# Mutating a minibinder against a Hymenobacter BLUF domain-containing protein

A phenylalanine caps a run of leucines on a helix near the C-terminus of the target, a BLUF domain-containing protein from Hymenobacter. A 73-residue minibinder is modelled against that helix. All structures and binding effects here come from computation, not from measurement.

Target sequence: MHHIIYLSQATIPFNEAQLQHLLTQARDFNQMHQVTGMLLYGNDQFFQVLEGEKATVQLLYAHISQDPRHRDVITYADKAIPKRAFMDWSMAFQALPPQQLIEFAGYISPAEVQLERTNLGQADTLLLQLLRSFVLPEGS

Starting binder: REPLRLVAKEEDGKLKISANKLEDFPNLRAEEVSVTKDEGVYVLKNDDEALLTLHFKKQDSGVWRLVGIKIEQ

At the start, the binder's Leu4, Leu6, Phe25, Leu28, Leu51, Leu52, Leu66, Ile69 and Ile71 rest along the target's helix, from Gln122 to Phe134, with the two isoleucines also reaching target Tyr76. Each trial mutates the current lead, initially this starting binder, and is compared with it. Mutations are always in the binder.

## Trial 1: Lys21Pro

Lys21, in a loop, only grazes target Glu116. With proline there, the modelled interface improves, and this becomes the current lead.

Pro21 makes no steady target contact, but binder Asp24, Phe25 and Leu44 gain packing on target Glu116, Thr125 and Leu126, respectively, while binder Asn46 lets go of target Gln122. Proline restricts the backbone, so it probably helps by shaping the loop for its neighbours.

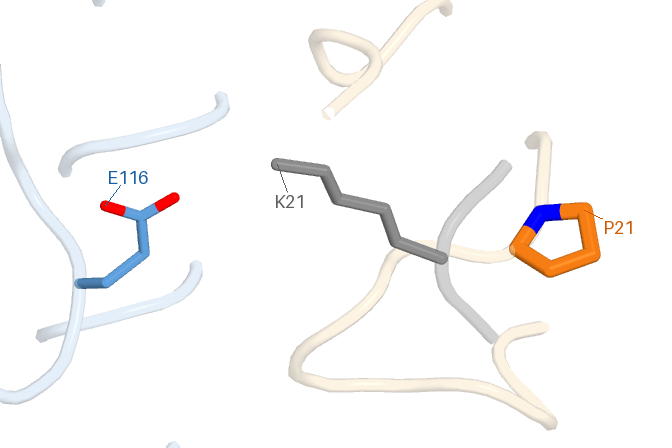
Lys21Pro near target Glu116, with the old side chain gray, the new one orange and target residues blue. In every panel, a dashed line is a polar contact in that particular model; the text goes by what most predictions agree on, which may be fewer bonds.

## Trial 2: Ile69Val

Ile69, on the last strand, packs against target Tyr76, Leu127 and Leu130. Predicted affinity is essentially unchanged, so Ile69 stays.

Valine keeps Tyr76 and Leu127 but no longer reaches Leu130. A smaller branched hydrophobe apparently does enough here.

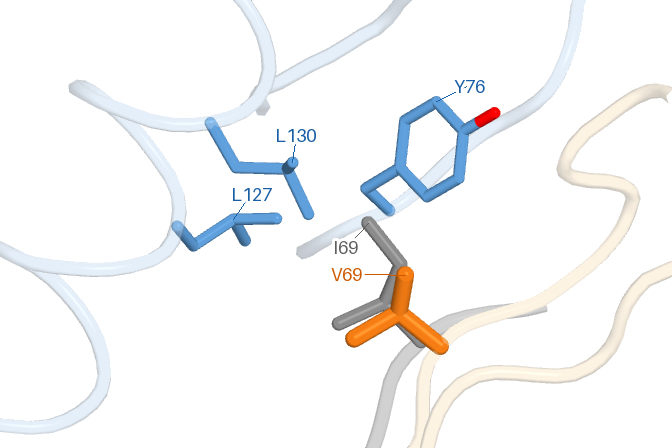
Ile69Val with target Tyr76, Leu127 and Leu130.

## Trial 3: Pro3Arg + Leu4Phe

In the N-terminal loop, Pro3 now just brushes target Gly139, and Leu4 lies on target Gln129 and Leu130. Predicted affinity increases, and both mutations carry forward.

Arg3 hydrogen-bonds to the target backbone at Pro110 and Leu136 and packs on Glu138. Phe4 keeps the leucine's partners and adds target Leu126. Arginine suits exposed carbonyls and a ring covers more of the helix, so either could contribute.

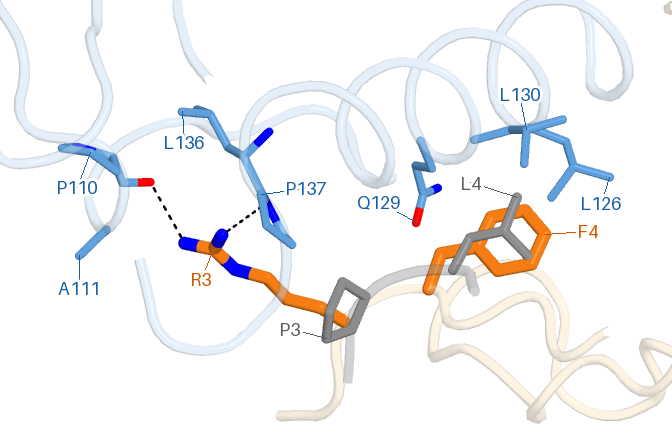
Pro3Arg + Leu4Phe with target Pro110, Leu126, Gln129, Leu130 and Leu136.

## Trial 4: Arg3Glu + Leu52Met

Arg3 holds those backbone hydrogen bonds, while Leu52, on the fifth strand, sits against target Leu126 and Leu127. The modelled interface deteriorates sharply, and the variant is dropped.

No reliable binding pose emerges. Glutamate cannot donate hydrogen bonds to carbonyls and may be repelled by target Glu138, though the more flexible methionine could share the blame.

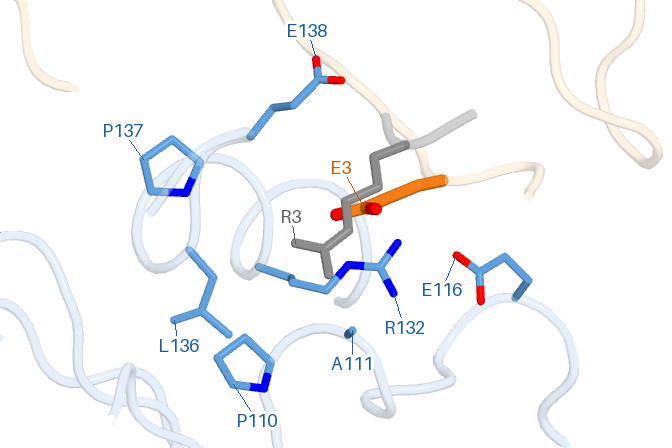
Arg3Glu with target Pro110, Arg132, Leu136 and Glu138.

## Trial 5: Asp24Glu + Leu51Gln + Glu72Gln

Loop residue Asp24 packs on target Glu116 and Arg117, forms a salt bridge and a backbone hydrogen bond with Arg117, and hydrogen-bonds to Gln129. Leu51 covers target Gln122, Ala123 and Leu126; Glu72 skims Ala123. Predicted affinity decreases, so none is kept.

Glu24 retains Glu116 and Gln129 but loses Arg117, suggesting that aspartate's shorter reach fits better. Gln51 gains hydrogen bonds to Gln122 and the Ala123 backbone, yet puts a polar group against Leu126. Gln72 changes little.

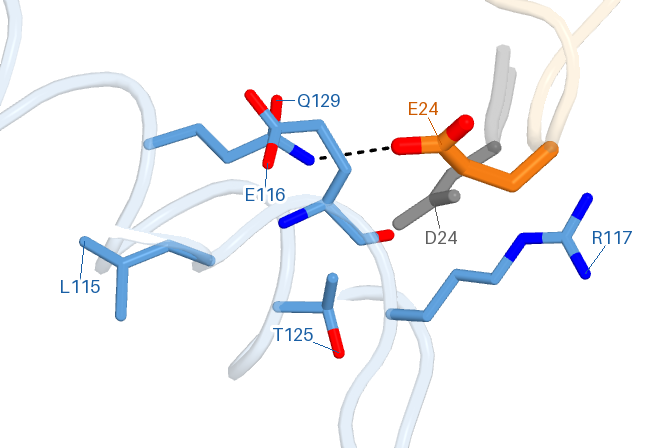
Asp24Glu with target Glu116, Arg117 and Gln129.

## Trial 6: Arg5Asn + Leu44Gln + Glu72Ile

Leu44, on the fourth strand, packs against target Leu126. Arg5 has no steady partner, and Glu72 only skims target Ala123. A large decrease in predicted affinity follows, and the current lead stands.

Gln44 still meets Leu126, Asn5 and Ile72 hold nothing steadily, and binder Glu23 loses its salt bridge to target Arg117. An amide against leucine may be costly, but the contacts do not fully explain such a drop.

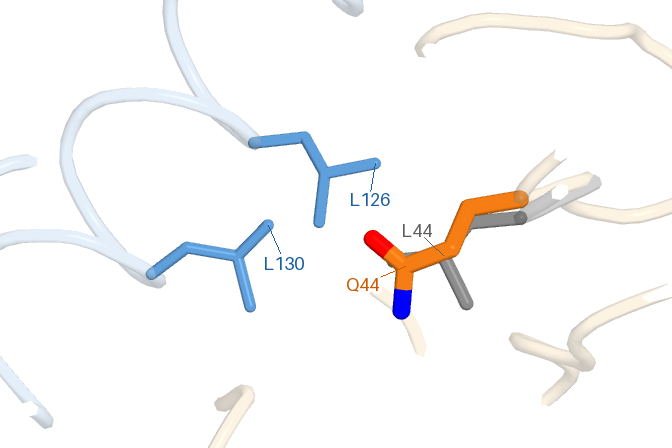
Leu44Gln with target Leu126 and Leu130.

## Trial 7: Arg3Pro + Val41Thr

This returns proline in place of Arg3, which bonds to the target backbone at Pro110 and Leu136, and alters Val41, a strand residue without steady target contact. The modelled interface deteriorates, and both are discarded.

Pro3 packs on target Glu138 but makes neither hydrogen bond. Since Thr41 also stays off the target, losing arginine is the likelier cause.

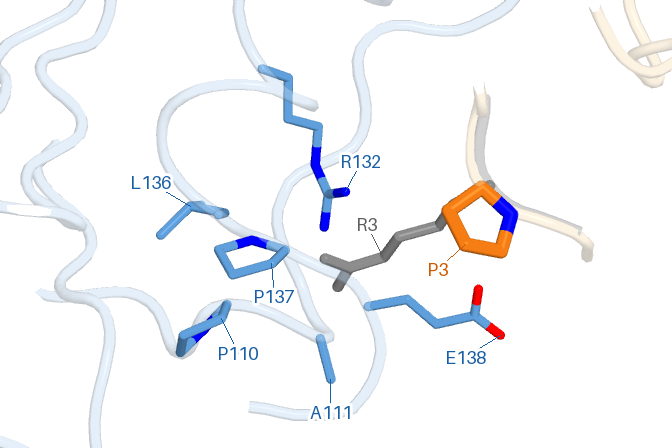
Arg3Pro with target Pro110, Leu136 and Glu138.

## Trial 8: Val35Ala + His55Ser + Ile71Ala

Of these three strand residues, only Ile71 has a steady partner, target Leu127. The modelled interface holds about level, and the current lead remains.

Ala71 lightly touches target Ala123, Asp124 and Leu127, and binder Ile69 slips off Leu127. Ala35 and Ser55 stay clear of the target. Bulk at position 71 seems dispensable in this setting.

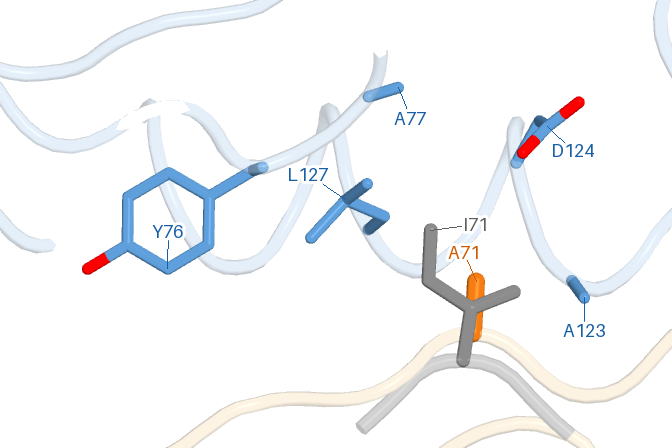
Ile71Ala with target Tyr76, Ala123, Asp124 and Leu127.

## Trial 9: Phe25Gln + Leu44Tyr

Phe25 spreads over target Gln122, Thr125 and Leu126, and Leu44 also presses on Leu126. Here predicted affinity decreases, and neither mutation survives.

The binder shifts position. Gln25 keeps Leu126 and hydrogen-bonds to target Gln129, but Tyr44 loses steady contact, binder Phe4 leaves Leu126 and Gln129, and Arg3 finds new partners. Disturbing the hydrophobic cover on Leu126 plausibly unseats the binder.

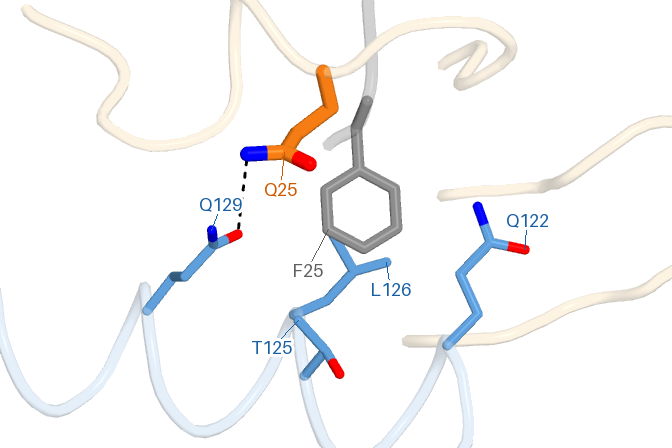
Phe25Gln with target Gln122, Thr125, Leu126 and Gln129.

## Trial 10: His55Ser + Leu66Val

His55 has no steady target contact; Leu66, on the last strand, leans on target Phe134. The modelled interface improves, making this pair part of the current lead.

Val66 still meets Phe134, and Ser55 remains off the target. Elsewhere, binder Arg3 trades the backbone of target Leu136 for those of Ala111 and Val113, while the binder's Leu6 and Glu23 lose packing on target Leu130 and the Arg117 salt bridge, respectively. Valine favors strands and may subtly reseat the binder, but the local contacts do not explain the gain.

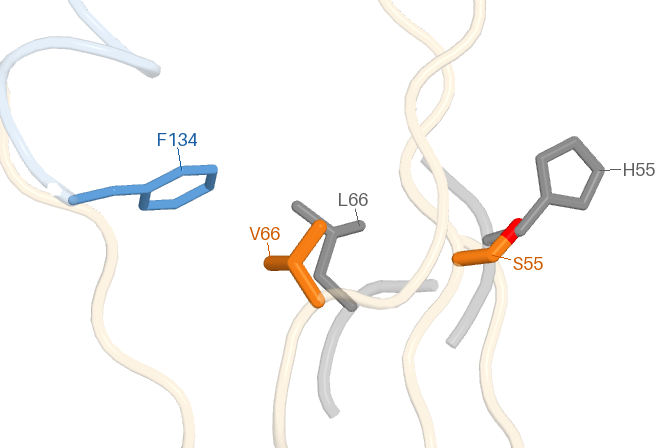
His55Ser + Leu66Val with target Phe134.

## Trial 11: Phe25Tyr + Glu49His

Phe25 covers target Gln122, Thr125 and Leu126, while Glu49 brushes Gln122. Predicted affinity barely moves, so the pair is not adopted.

Tyr25 packs on Gln122 and Leu126 and hydrogen-bonds to their backbones; His49 remains marginal. Binder Glu23 and Asp24 gain salt bridges to target Arg117, but Arg3 and Asp24 each lose a hydrogen bond. The ring is preserved, and the polar exchanges seem to cancel.

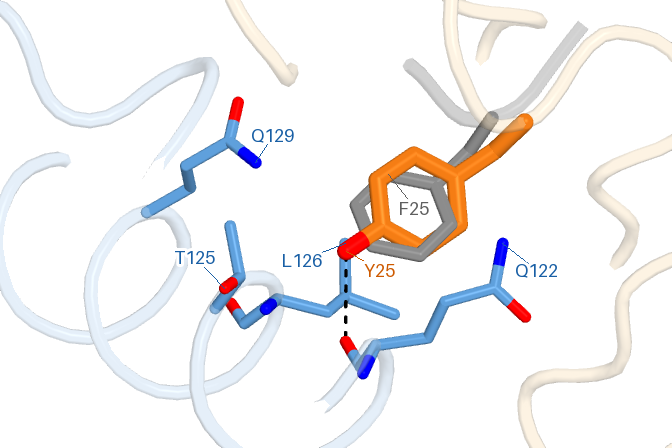
Phe25Tyr with target Gln122, Thr125, Leu126 and Gln129.

## Trial 12: Leu6Gly + Leu51Ala

Leu6, on the first strand, now only grazes target Leu130, whereas Leu51 rests on target Gln122, Ala123 and Leu126. The modelled interface deteriorates severely, and both leucines stay.

The variant cannot be placed on the target with confidence. Alanine probably leaves the start of the helix uncovered, and glycine may weaken the binder's own sheet.

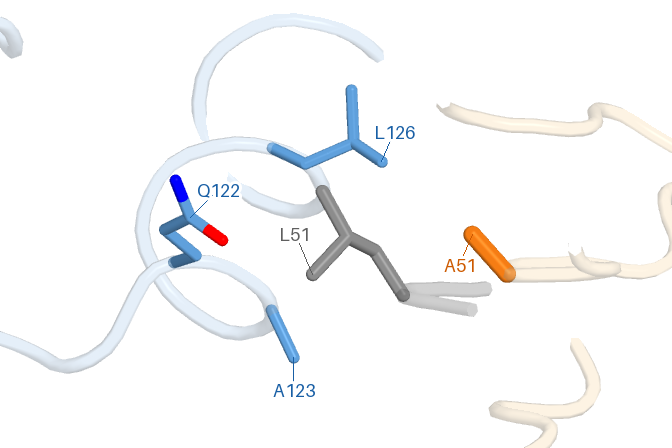
Leu51Ala with target Gln122, Ala123 and Leu126.

## Trial 13: Phe4Asn + Leu54Trp + Ile69Leu

All three original residues touch target Leu130. Phe4 also contacts target Leu126 and Gln129, and Ile69 reaches Tyr76 and Leu127. Predicted affinity decreases steeply, ruling out the set.

There is no trustworthy pose to inspect. Asparagine removes a hydrophobic ring, tryptophan may crowd Leu130, and leucine changes the branching at position 69; their effects cannot be separated.

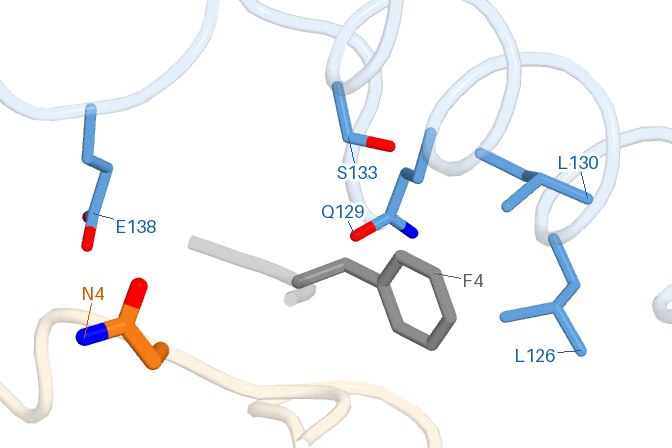
Phe4Asn laid onto the earlier design's pose, with target Leu126, Gln129 and Leu130.

## Trial 14: Phe4Asn + Glu23Val

Phe4 lies across target Leu126, Gln129 and Leu130, and the backbone of Glu23 hydrogen-bonds to target Arg117. The result is a large decrease in predicted affinity, leaving the current lead in place.

Asn4 leaves the helix and just brushes target Glu138, while Val23 only grazes Arg117. Binder Arg3 loses its bonds to target Pro110, Ala111 and Val113, which suggests that Phe4 anchors the N-terminal loop.

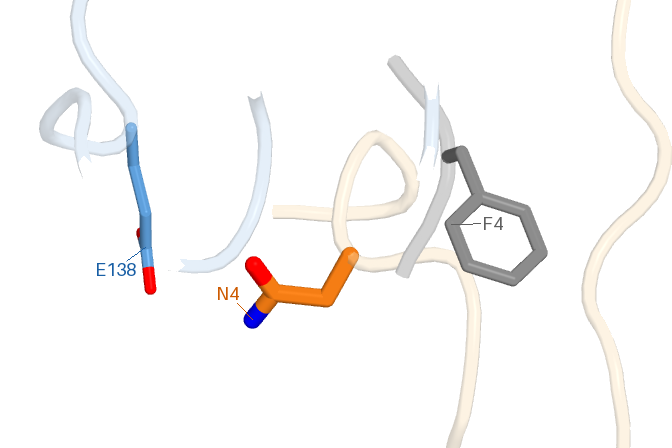
Phe4Asn near target Glu138, with the old binder laid onto the new pose.

## Trial 15: Leu44Ser + Asn46Ser + Leu52Asp

Leu44 and Leu52 both meet target Leu126, Leu52 also meets Leu127, and Asn46 lightly touches target Gln122. The modelled interface deteriorates drastically, and the variant is set aside.

No dependable complex is predicted. A hydroxyl and a carboxylate facing leucines would give up hydrophobic packing and be costly to bury, a likely explanation.

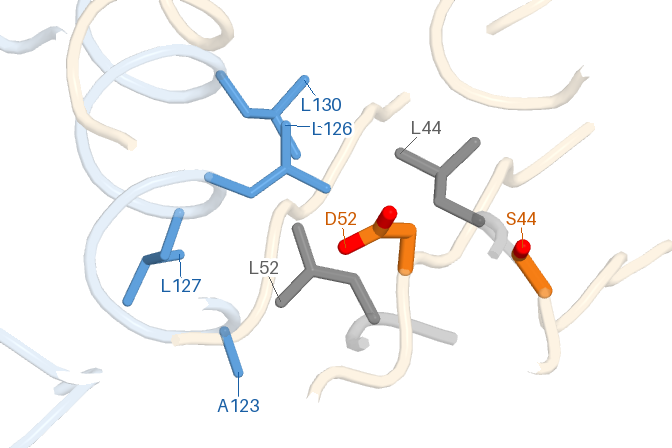
Leu44Ser + Leu52Asp laid onto the earlier design's pose, with target Leu126 and Leu127.

## Trial 16: Leu22Asn + Leu54Val + Ile71Leu

Loop residue Leu22 brushes target Leu126 and Gln129, Leu54 packs on target Leu130, and Ile71 on Leu127. Predicted affinity increases, and all three enter the current lead.

Asn22 hydrogen-bonds to Gln129, and Leu71 extends over target Ala123 and Asp124 as well as Leu127. Val54 draws back from Leu130 as binder Leu6 regains it. The new hydrogen bond and the repacking may both help, though no mutation is isolated.

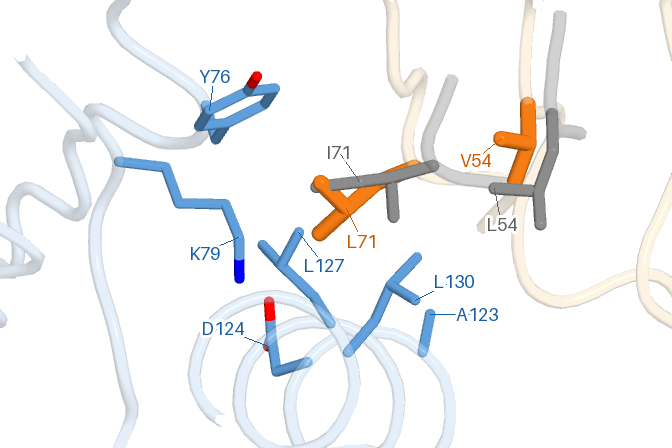
Leu54Val + Ile71Leu with target Ala123, Asp124, Leu127 and Leu130.

## Trial 17: Phe4Tyr + Arg5Val + Glu23His

Phe4 sits on target Leu126, Gln129 and Leu130, Arg5 grazes target Ser133, and Glu23 again forms a salt bridge with target Arg117. The modelled interface deteriorates greatly, so nothing carries forward.

Tyr4 moves to target Glu138, and Val5 takes over Gln129 and Leu130. His23 has no steady contact, and binder Arg3 loses its bonds to target Ala111 and Val113. Tyrosine's hydroxyl may suit the leucine surface poorly, or valine may displace the ring.

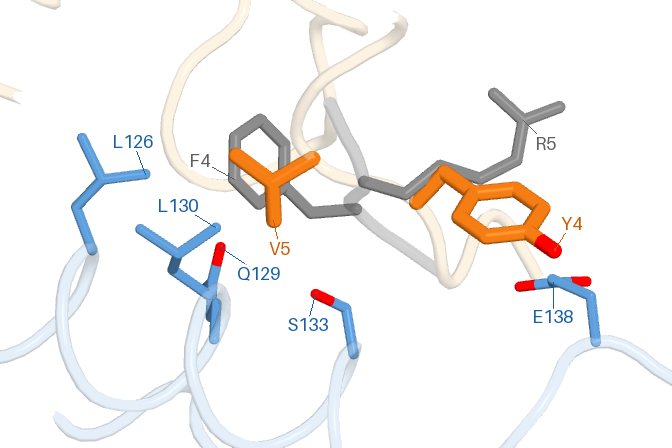
Phe4Tyr + Arg5Val with target Leu126, Gln129, Leu130 and Glu138, the old binder laid onto the new pose.

## Trial 18: Arg5Phe + Phe25Gly + Leu71Val

Arg5 skims target Ser133, Phe25 covers target Gln122, Thr125 and Leu126, and Leu71 covers Ala123, Asp124 and Leu127. Predicted affinity decreases heavily, and the current lead is retained.

The prediction yields no convincing pose. Because an earlier design tolerates alanine at position 71, removing the Phe25 ring is a stronger suspect than Val71, although Phe5 may also interfere.

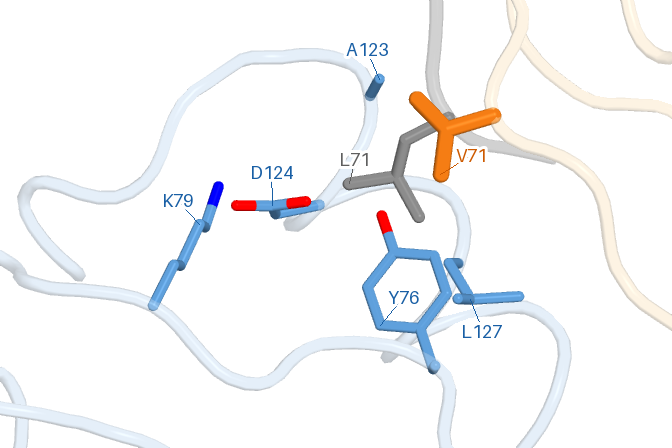
Leu71Val with target Tyr76, Ala123, Asp124 and Leu127.

## The resulting binder

The best design overall comes from trial 16 and carries Pro3Arg + Leu4Phe + Lys21Pro + Leu22Asn + Leu54Val + His55Ser + Leu66Val + Ile71Leu. Its interface is confidently modelled, and its predicted affinity is far above that of the start.

Final binder: RERFRLVAKEEDGKLKISANPNEDFPNLRAEEVSVTKDEGVYVLKNDDEALLTVSFKKQDSGVWRVVGIKLEQ

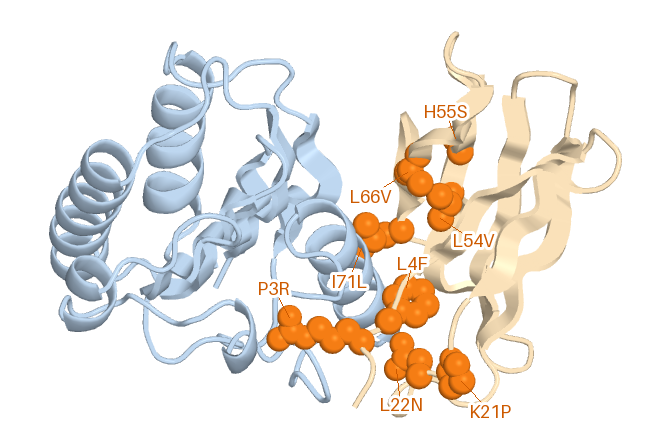
The final complex, with the target pale blue, the binder pale orange and side chains that differ from the start as orange spheres.

## What this target wants from a binder

The predictions favor hydrophobic cover on target Leu126, Leu127 and Leu130, supplied by binder Phe4, an aromatic ring at 25, and leucines at 6, 28, 44, 51 and 52. Toward target Tyr76 and Phe134, modest aliphatic side chains suffice: isoleucine or valine at 69 and valine at 66. Position 71 appears more forgiving.

Around that core, they favor arginine at binder position 3 for the backbone of target Pro110, Ala111 and Val113, Glu23 and a short Asp24 for target Arg117, and Asn22 for target Gln129. Proline at 21 helps without steadily touching the target.

They disfavor polar or tiny replacements at binder positions 44, 51 and 52, loss of the ring at 25, asparagine or tyrosine at 4, and glutamate or proline at 3. Those warnings come from combined mutations, so the overall pattern is firmer than any single assignment.